The starting design is a 68-residue minibinder with three helices, two of which lie across a largely helical face of its target, a bacterial PIG-L family deacetylase. Every structure and effect described here comes from computational prediction, with nothing measured in a lab.

Target: MNEPMRVLVLSPHTDDGEFGCGGTIAKLIAGGHDVHYVAFSAAEKSVPDDLPSDILRTEVIAATGILSIPRENLRVLDFEVRDFPRLRQDILEVMVQLQQELDPQVVFLPSTSDTHQDHQTVSAEGFRAFKRTTLLGYELPWNNLTFTTGAFALLEQDHVELKIAALAAYESQADRSYSSPEFIRSLARVRGTQVGAEYAETFEAIRYIF

Starting binder: SELDKKEEARANTEEELQAMKSAIERFIARYGSSEESQKILFDHLDKVKERNRKLREEIKERQAARRQ

Structure prediction before any mutation:
């Protein structure tokens, strides 16, 4: 790509965006693109009782920093986890403001097949808010009963290692099996195989404008 | 000014940079990491630190120019 793009990553909860497209984020930033990351919730109810309830707000700064997302491009909102369907209109209004402010050329968000209600809300409202924008739906395998692998970002080893390190910064979430370096690297290997590359991340092409 | 505060917020603080380094070190301790992977991670952190240093220098120059 010859010109810098404005890219927006929509993460329903902190870490979703890094898991779905952390390697792609690292690649885009290395390519000189302007990447913005918006988490709609810090998932305070998902924090173990022996840790501060807002620890994910600290962890997302470290994680996005490892991916080289500029600090000013990080936004962490406070929509309540598992309540996004009720808050749909407010979530849409935030996205309308993001469109006006950023005018992104590409938006990454959860795929249309994600089964989590908060992810579904972000995906559906993103389709409404970003009417003239390429929309790529990232996979979260534990939430995807089906997934259409329609677009691929080819990754190099350093992109994958940065994704792994960024996700590991969420230490409050370390007990999840899908946070392991082995799982993350293996998923990237599986997707790379589909397109003749060592590593890839895959996306649903919800809308592609070239 | 509000603009000056906004511009200063563009860079990671030294505390945030240390948190990134510490998170990488704890990751390596928890999972192990090859020499190649460690080089990737620490070389990258150095690039982030340099980018932040340049941004802070640039902000100071703009602030000084506005006072003239």
């Amino acid at each position: 790509m010859n010109e810098p793009m404005r890219v927006l990553v929509l993460s329903p909860h902190t870490d979703d965006g890094e898991f779905g497209c952390g390697g792609t984020i690292a690649k885009l930033i290395a390519g000189g693109h302007d990447v913005h990351y918006v988490a709609f919730s810090a998932a305070e109810k998902s924090v173990p009782d022996d840790l501060p309830s807002d620890i994910l707000r600290t962890e997302v700064i470290a994680a996005t920093g490892i991916l080289s997302i500029p600090r000013e491009n990080l936004r962490v909102l406070d929509f309540e986890v598992r309540d996004f369907p009720r808050l749909r209109q407010d979530i849409l209004e935030v996205m309308v403001q993001l469109q006006q402010e950023l005018d992104p050329q590409v938006v990454f968000l959860p795929s249309t097949s994600d089964t989590h209600q908060d992810h579904q809300t972000v995906s559906a409202e993103g389709f409404r808010a970003f009417k003239r924008t390429t929309l790529l739906g990232y996979e979260l395998p534990w939430n995807n009963l089906t997934f259409t692998t329609g677009a691929f970002a080819l990754l190099e080893q350093d992109h994958v290692e940065l994704k792994i390190a960024a996700l590991a910064a969420y230490e409050s979430q370390a007990d999840r099996s899908y946070s392991s370096p082995e799982f993350i690297r293996s998923l990237a290997r599986v997707r790379g195989t589909q397109v003749g590359a060592e590593y890839a991340e895959t996306f649903e092409a919800i809308r592609y404008i070239f | 000014s509000e603009l000056d505060k906004k511009e200063e917020a563009r860079a990671n603080t030294e505390e945030e940079l240390q948190a990134m380094k510490s998170a990488i070190e704890r990751f390596i301790a928890r999972y192990g990491s090859s020499e190649e992977s460690q080089k990737i991670l620490f070389d990258h952190l150095d690039k982030v630190k340099e980018r932040n240093r340049k941004l802070r220098e640039e902000i100071k120059e703009r602030q000084a120019a506005r006072r003239q």

The binder's M20, F27 and L41 form a hydrophobic center over target G65, I66, L162, I164, A165 and A168. Around it, binder R10, E16 and R26 form salt bridges with target E72, R71 and E171, respectively. Each candidate makes substitutions in the parent, the best binder so far, and is compared with it.

## Positions 20 and 51

What does M20I/R51M do? It is predicted to be neutral, so the parent stays. Isoleucine keeps contact with target G65 but loses I66, and methionine gives up arginine's hydrogen bond to the target S68 backbone. Neither contact appears essential.

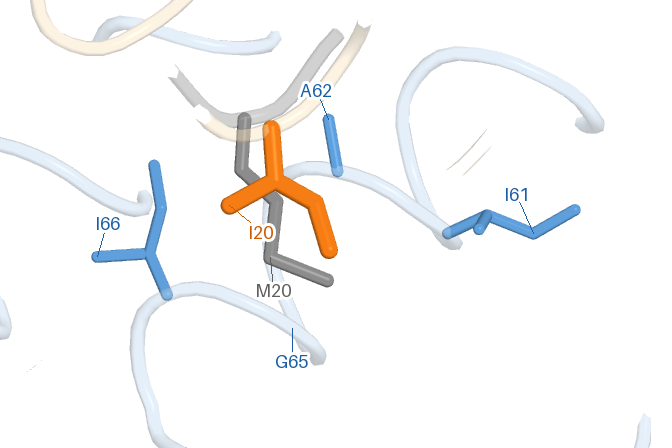
M20I beside target I61, A62, G65 and I66, with the old side chain gray, the new one orange and target residues blue. In every panel, a dashed line is a polar contact in that particular model; the text counts only contacts that most of the models share.

## Positions 20, 41 and 51

How about M20Y/L41H/R51I? Computed binding goes down sharply, and the binder can no longer be placed reliably. Two central hydrophobic side chains become more polar rings that may fit poorly, though no single substitution can be blamed.

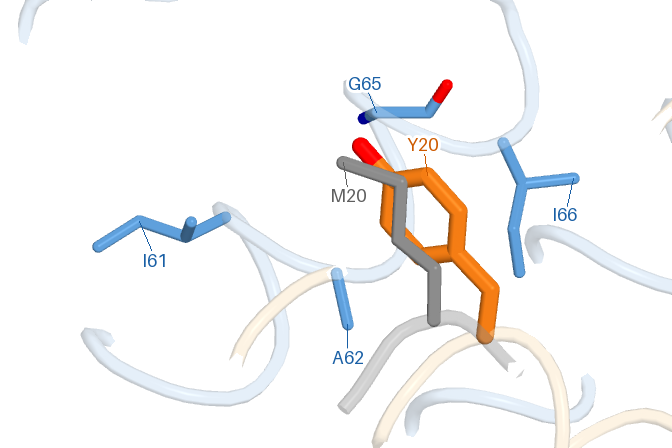
M20Y near target I61, A62, G65 and I66.

## Along the third helix

Does L41A/H44R/R51M help? The modelled interaction gets much weaker. The binder shifts, and alanine loses leucine's hold on target E161, L162 and A165. Binder R44 still hydrogen-bonds to target S68 but not to the I66 backbone, while binder M51 has no steady partner. Lost central packing is one plausible cause.

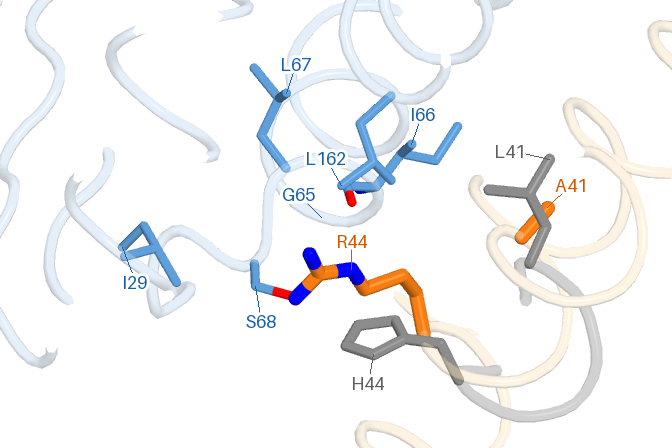
H44R and L41A near target I66, S68 and L162, with the old binder laid onto the new pose.

## Position 36

What if E36K reverses a charge? Computed binding goes up, and this candidate becomes the parent. Glutamate only grazes target Q157, whereas lysine rests against it and forms a hydrogen bond. Its longer reach and donor amine probably suit the glutamine.

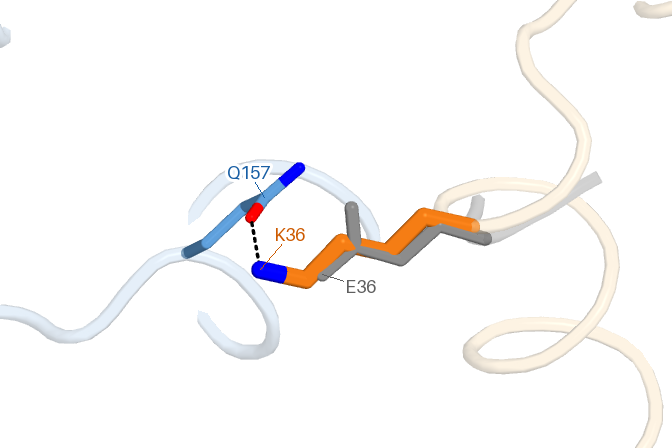
E36K beside target Q157.

## Positions 12 and 27

How does N12K/F27W fare? It is predicted to bind much more weakly. Lysine loses asparagine's contact with target R71, and tryptophan keeps target I164 and A168 but loses P181. The ring may be too large, or the lysine unwelcome near an arginine.

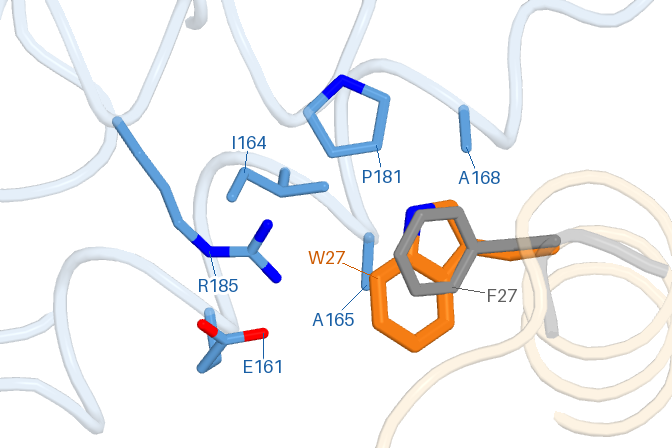
F27W among target I164, A165, A168 and P181.

## Position 51

What does the charge reversal R51E do? The modelled interaction gets weaker. Glutamate loses arginine's packing and backbone hydrogen bond at target S68. Since the neutral M20I/R51M also lacks that bond, the negative charge is the likelier problem.

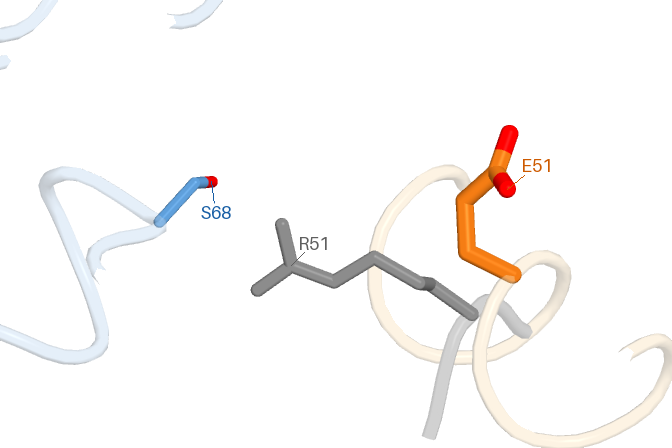
R51E beside target S68.

## Positions 10, 36 and 40

What comes of R10W/K36S/I40N? The trio is predicted to be deleterious. Tryptophan lets go of target R71 and E72, serine loses target Q157, and asparagine merely brushes the surface where isoleucine covered target Q157, D158 and E161. The binder shifts, and any of these losses could contribute.

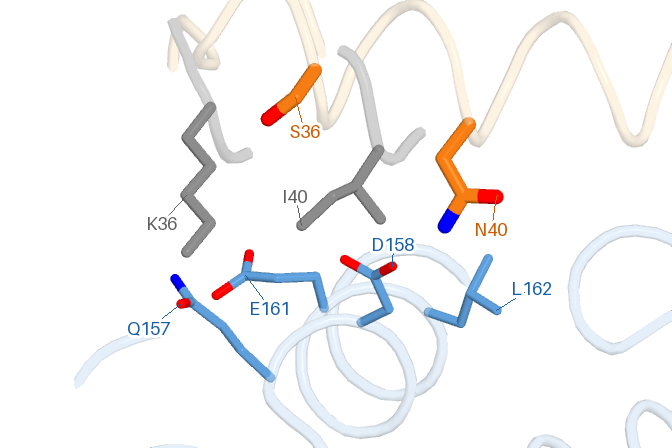
I40N and K36S near target Q157, D158, E161 and L162.

## Positions 24 and 31

And I24R/Y31F? Computed binding drops steeply, leaving no dependable pose. In the parent, these positions touch target I66 and P181, respectively. A charge beside the hydrophobic center seems more disruptive than a missing hydroxyl, but neither is tested alone.

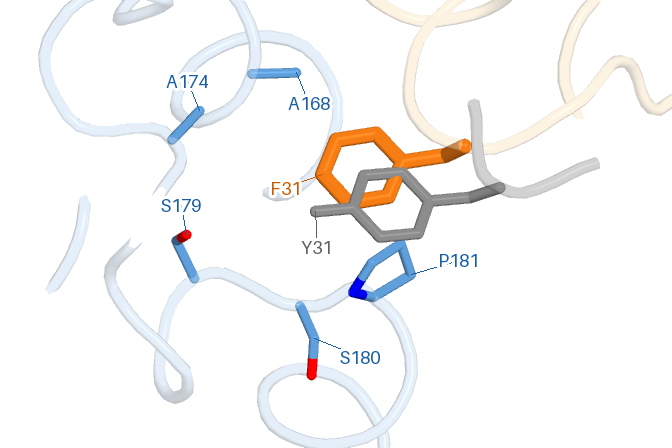
Y31F near target A174, S180 and P181.

## Positions 10, 11 and 51

Does R10M/A11V/R51A matter? It is predicted to be harmless, with no gain to carry forward. Methionine keeps target E72 but leaves R71, which valine, like the alanine before it, only skims. Binder A51 loses target S68, again suggesting that this hydrogen bond is dispensable.

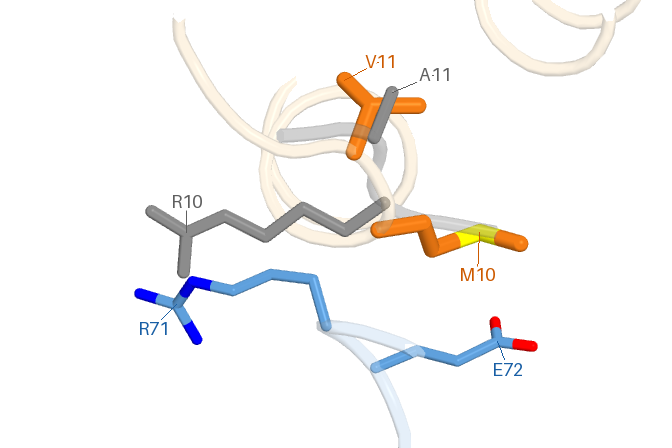
R10M and A11V beside target R71 and E72.

## Positions 20 and 41

What happens with M20F/L41E? The modelled interaction gets far weaker, and the binder's placement becomes uncertain. Glutamate puts a negative charge where leucine lay against target E161, L162 and A165, so repulsion is plausible. Phenylalanine may also crowd the target helix around G65.

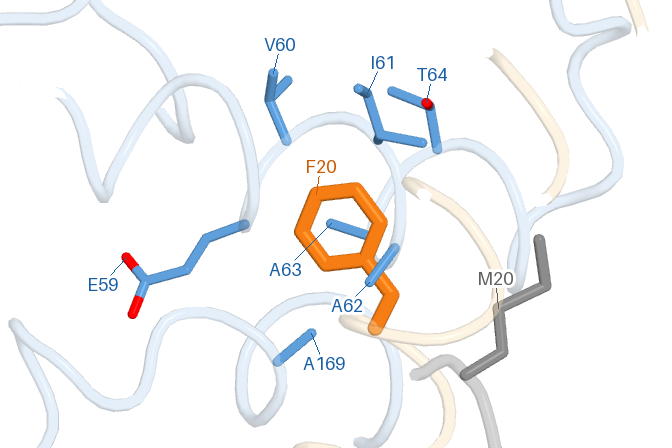
M20F laid onto the parent's pose, near target I61, A62 and A169.

## Position 11

What does A11V do alone? Computed binding is about unchanged, and the parent stays. Either side chain in this binder loop hardly reaches target R71, so the extra bulk seems to have little to work with.

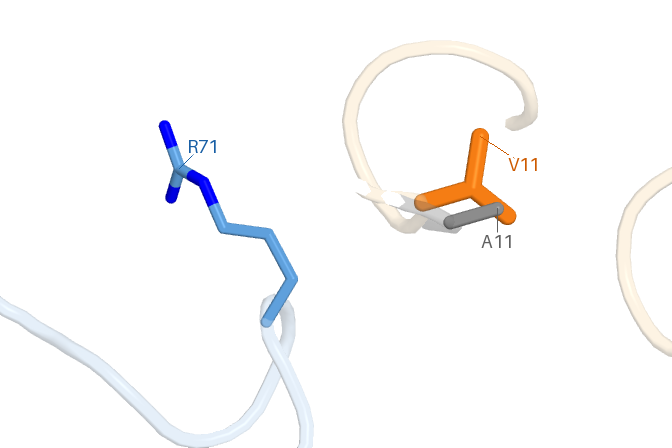
A11V beside target R71.

## Position 26

How does the second helix respond to R26P? The substitution is predicted to be very harmful, and no reliable pose emerges. Proline cannot make arginine's salt bridge to target E171, and it tends to break helices. Either effect could be responsible.

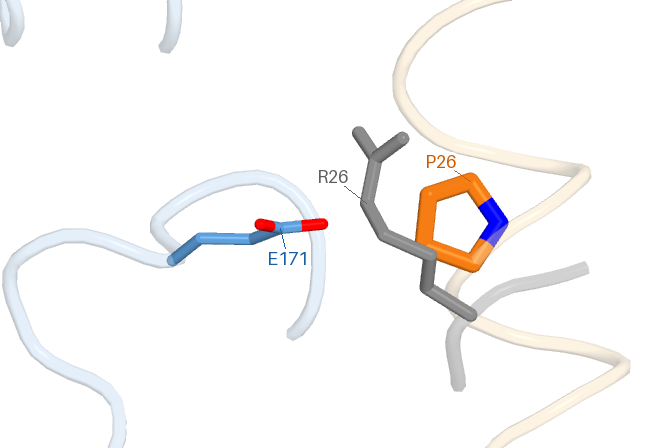
R26P beside target E171.

## Positions 24, 27 and 31

Does I24L/F27Y/Y31E suit the target? It is predicted to bind far more weakly. All three positions keep their partners among target I66, I164, A168 and P181, so their contacts do not explain the result. Bringing a hydroxyl and a carboxylate onto a nonpolar patch may be costly.

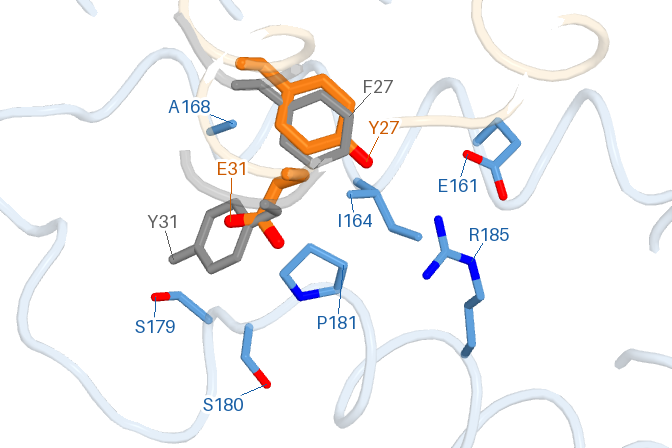
F27Y and Y31E near target I164, A168 and P181.

## Positions 10 and 41

What about R10A/L41D? Computed binding falls a long way, with no trustworthy pose. Alanine removes the side chain that reached target R71 and E72, while aspartate replaces a hydrophobic contact with an acid near target E161. Every candidate replacing binder L41 fares badly, though always with other substitutions present.

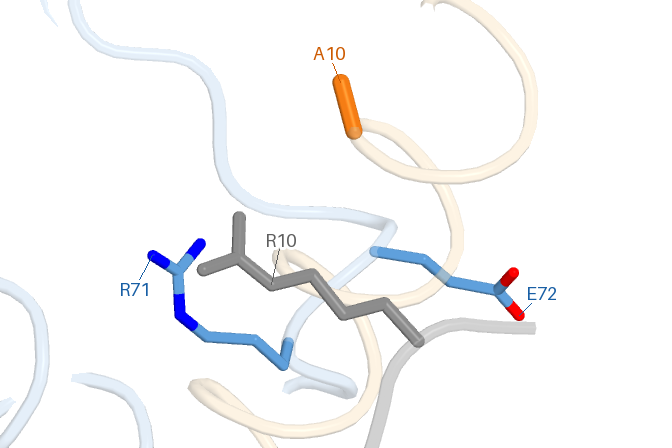
R10A laid onto the parent's pose, beside target R71 and E72.

## Positions 9 and 27

Where does A9G/F27L lead? The modelled interaction gets stronger, making this the new parent. Glycine, like alanine, only brushes target E72. Leucine keeps target I164 and A168 and trades P181 for A165, while binder I24 loses target I66. A branched side chain may nestle against this helix better than a ring, although glycine could contribute too.

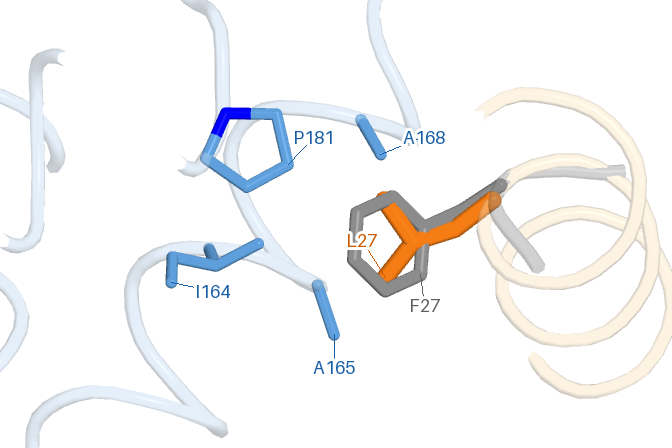
F27L among target I164, A165, A168 and P181.

## Positions 1, 16 and 31

Is S1L/E16L/Y31T useful? It is predicted to be strongly deleterious. The binder shifts, with L1 losing serine's hydrogen bond to target Q97. Binder L16 still touches target I61 but cannot form the salt bridge to R71, and threonine keeps target P181 but loses S180.

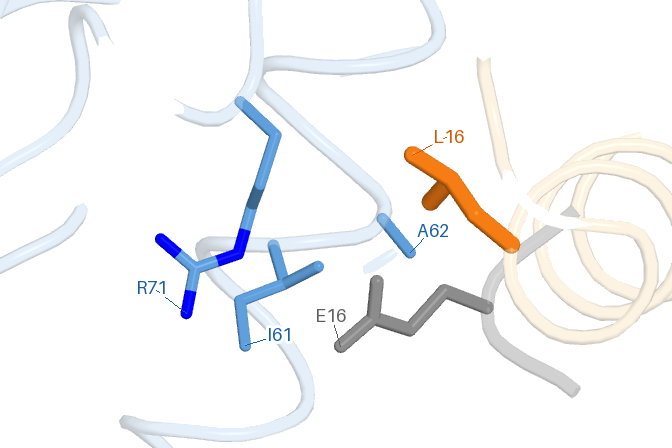
E16L near target I61, A62 and R71.

## Position 16

What does E16Y do by itself? Computed binding goes down heavily. Tyrosine keeps target I61 and adds packing and a backbone hydrogen bond at G65, but the bridge to target R71 disappears and the binder shifts. That charge pair probably helps hold the pose, which would also fit the candidate containing E16L.

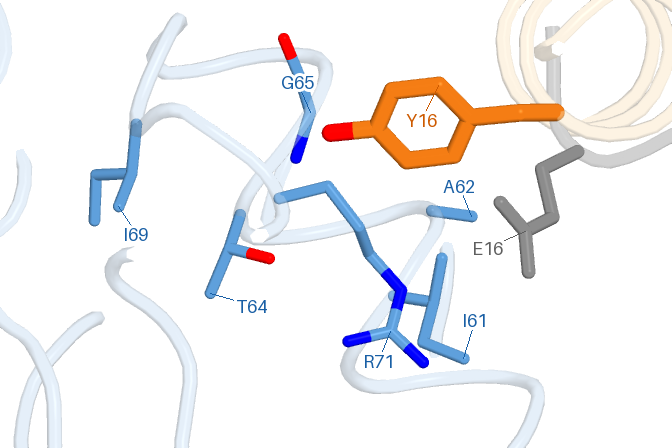
E16Y near target I61, G65 and R71.

## Positions 10, 12 and 44

How does R10M/N12F/H44N compare? It is predicted to bind more tightly and becomes the parent. Methionine touches target E72 and removes a positive charge near R71. Phenylalanine extends the loop's contact from target R71 to I61 and G65. Asparagine preserves histidine's hydrogen bonds to target S68 and the I66 backbone. The added packing is an appealing explanation, but no candidate isolates it.

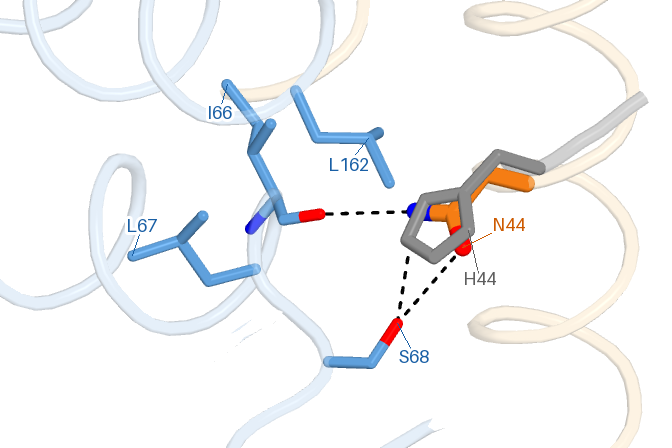
H44N near target I66, S68 and L162.

## What the target favors

The best design carries A9G/R10M/N12F/F27L/E36K/H44N and is predicted to bind far more tightly than the start.

Final binder: SELDKKEEGMAFTEEELQAMKSAIERLIARYGSSEKSQKILFDNLDKVKERNRKLREEIKERQAARRQ

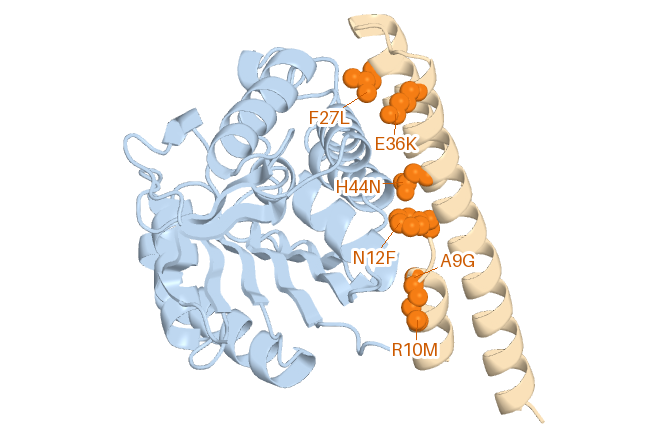
The final complex, with the target pale blue, the binder pale orange and side chains that differ from the start as orange spheres.

The predictions favor an aliphatic center: binder M20 over target A62, G65 and I66, binder L27 over target I164, A165 and A168, and binder I40 and L41 around target E161. At the edges they favor aromatic rings, with binder F12 against target I61 and binder Y31 against target P181.

Among polar contacts, the clearest predicted preferences are glutamate at binder position 16 for target R71 and lysine at 36 for target Q157. The best design also has arginine at 26 for target E171 and asparagine at 44, which hydrogen-bonds to target I66 and S68 as histidine does. Binder positions 10, 11 and 51 look more forgiving.

The predictions argue against proline at binder position 26, glutamate at 51 and giving up the acid at 16. Less directly, since these come in combinations, they disfavor rings at 20, tryptophan or tyrosine at 27, charges at 24 or 31, and small or polar side chains at 41.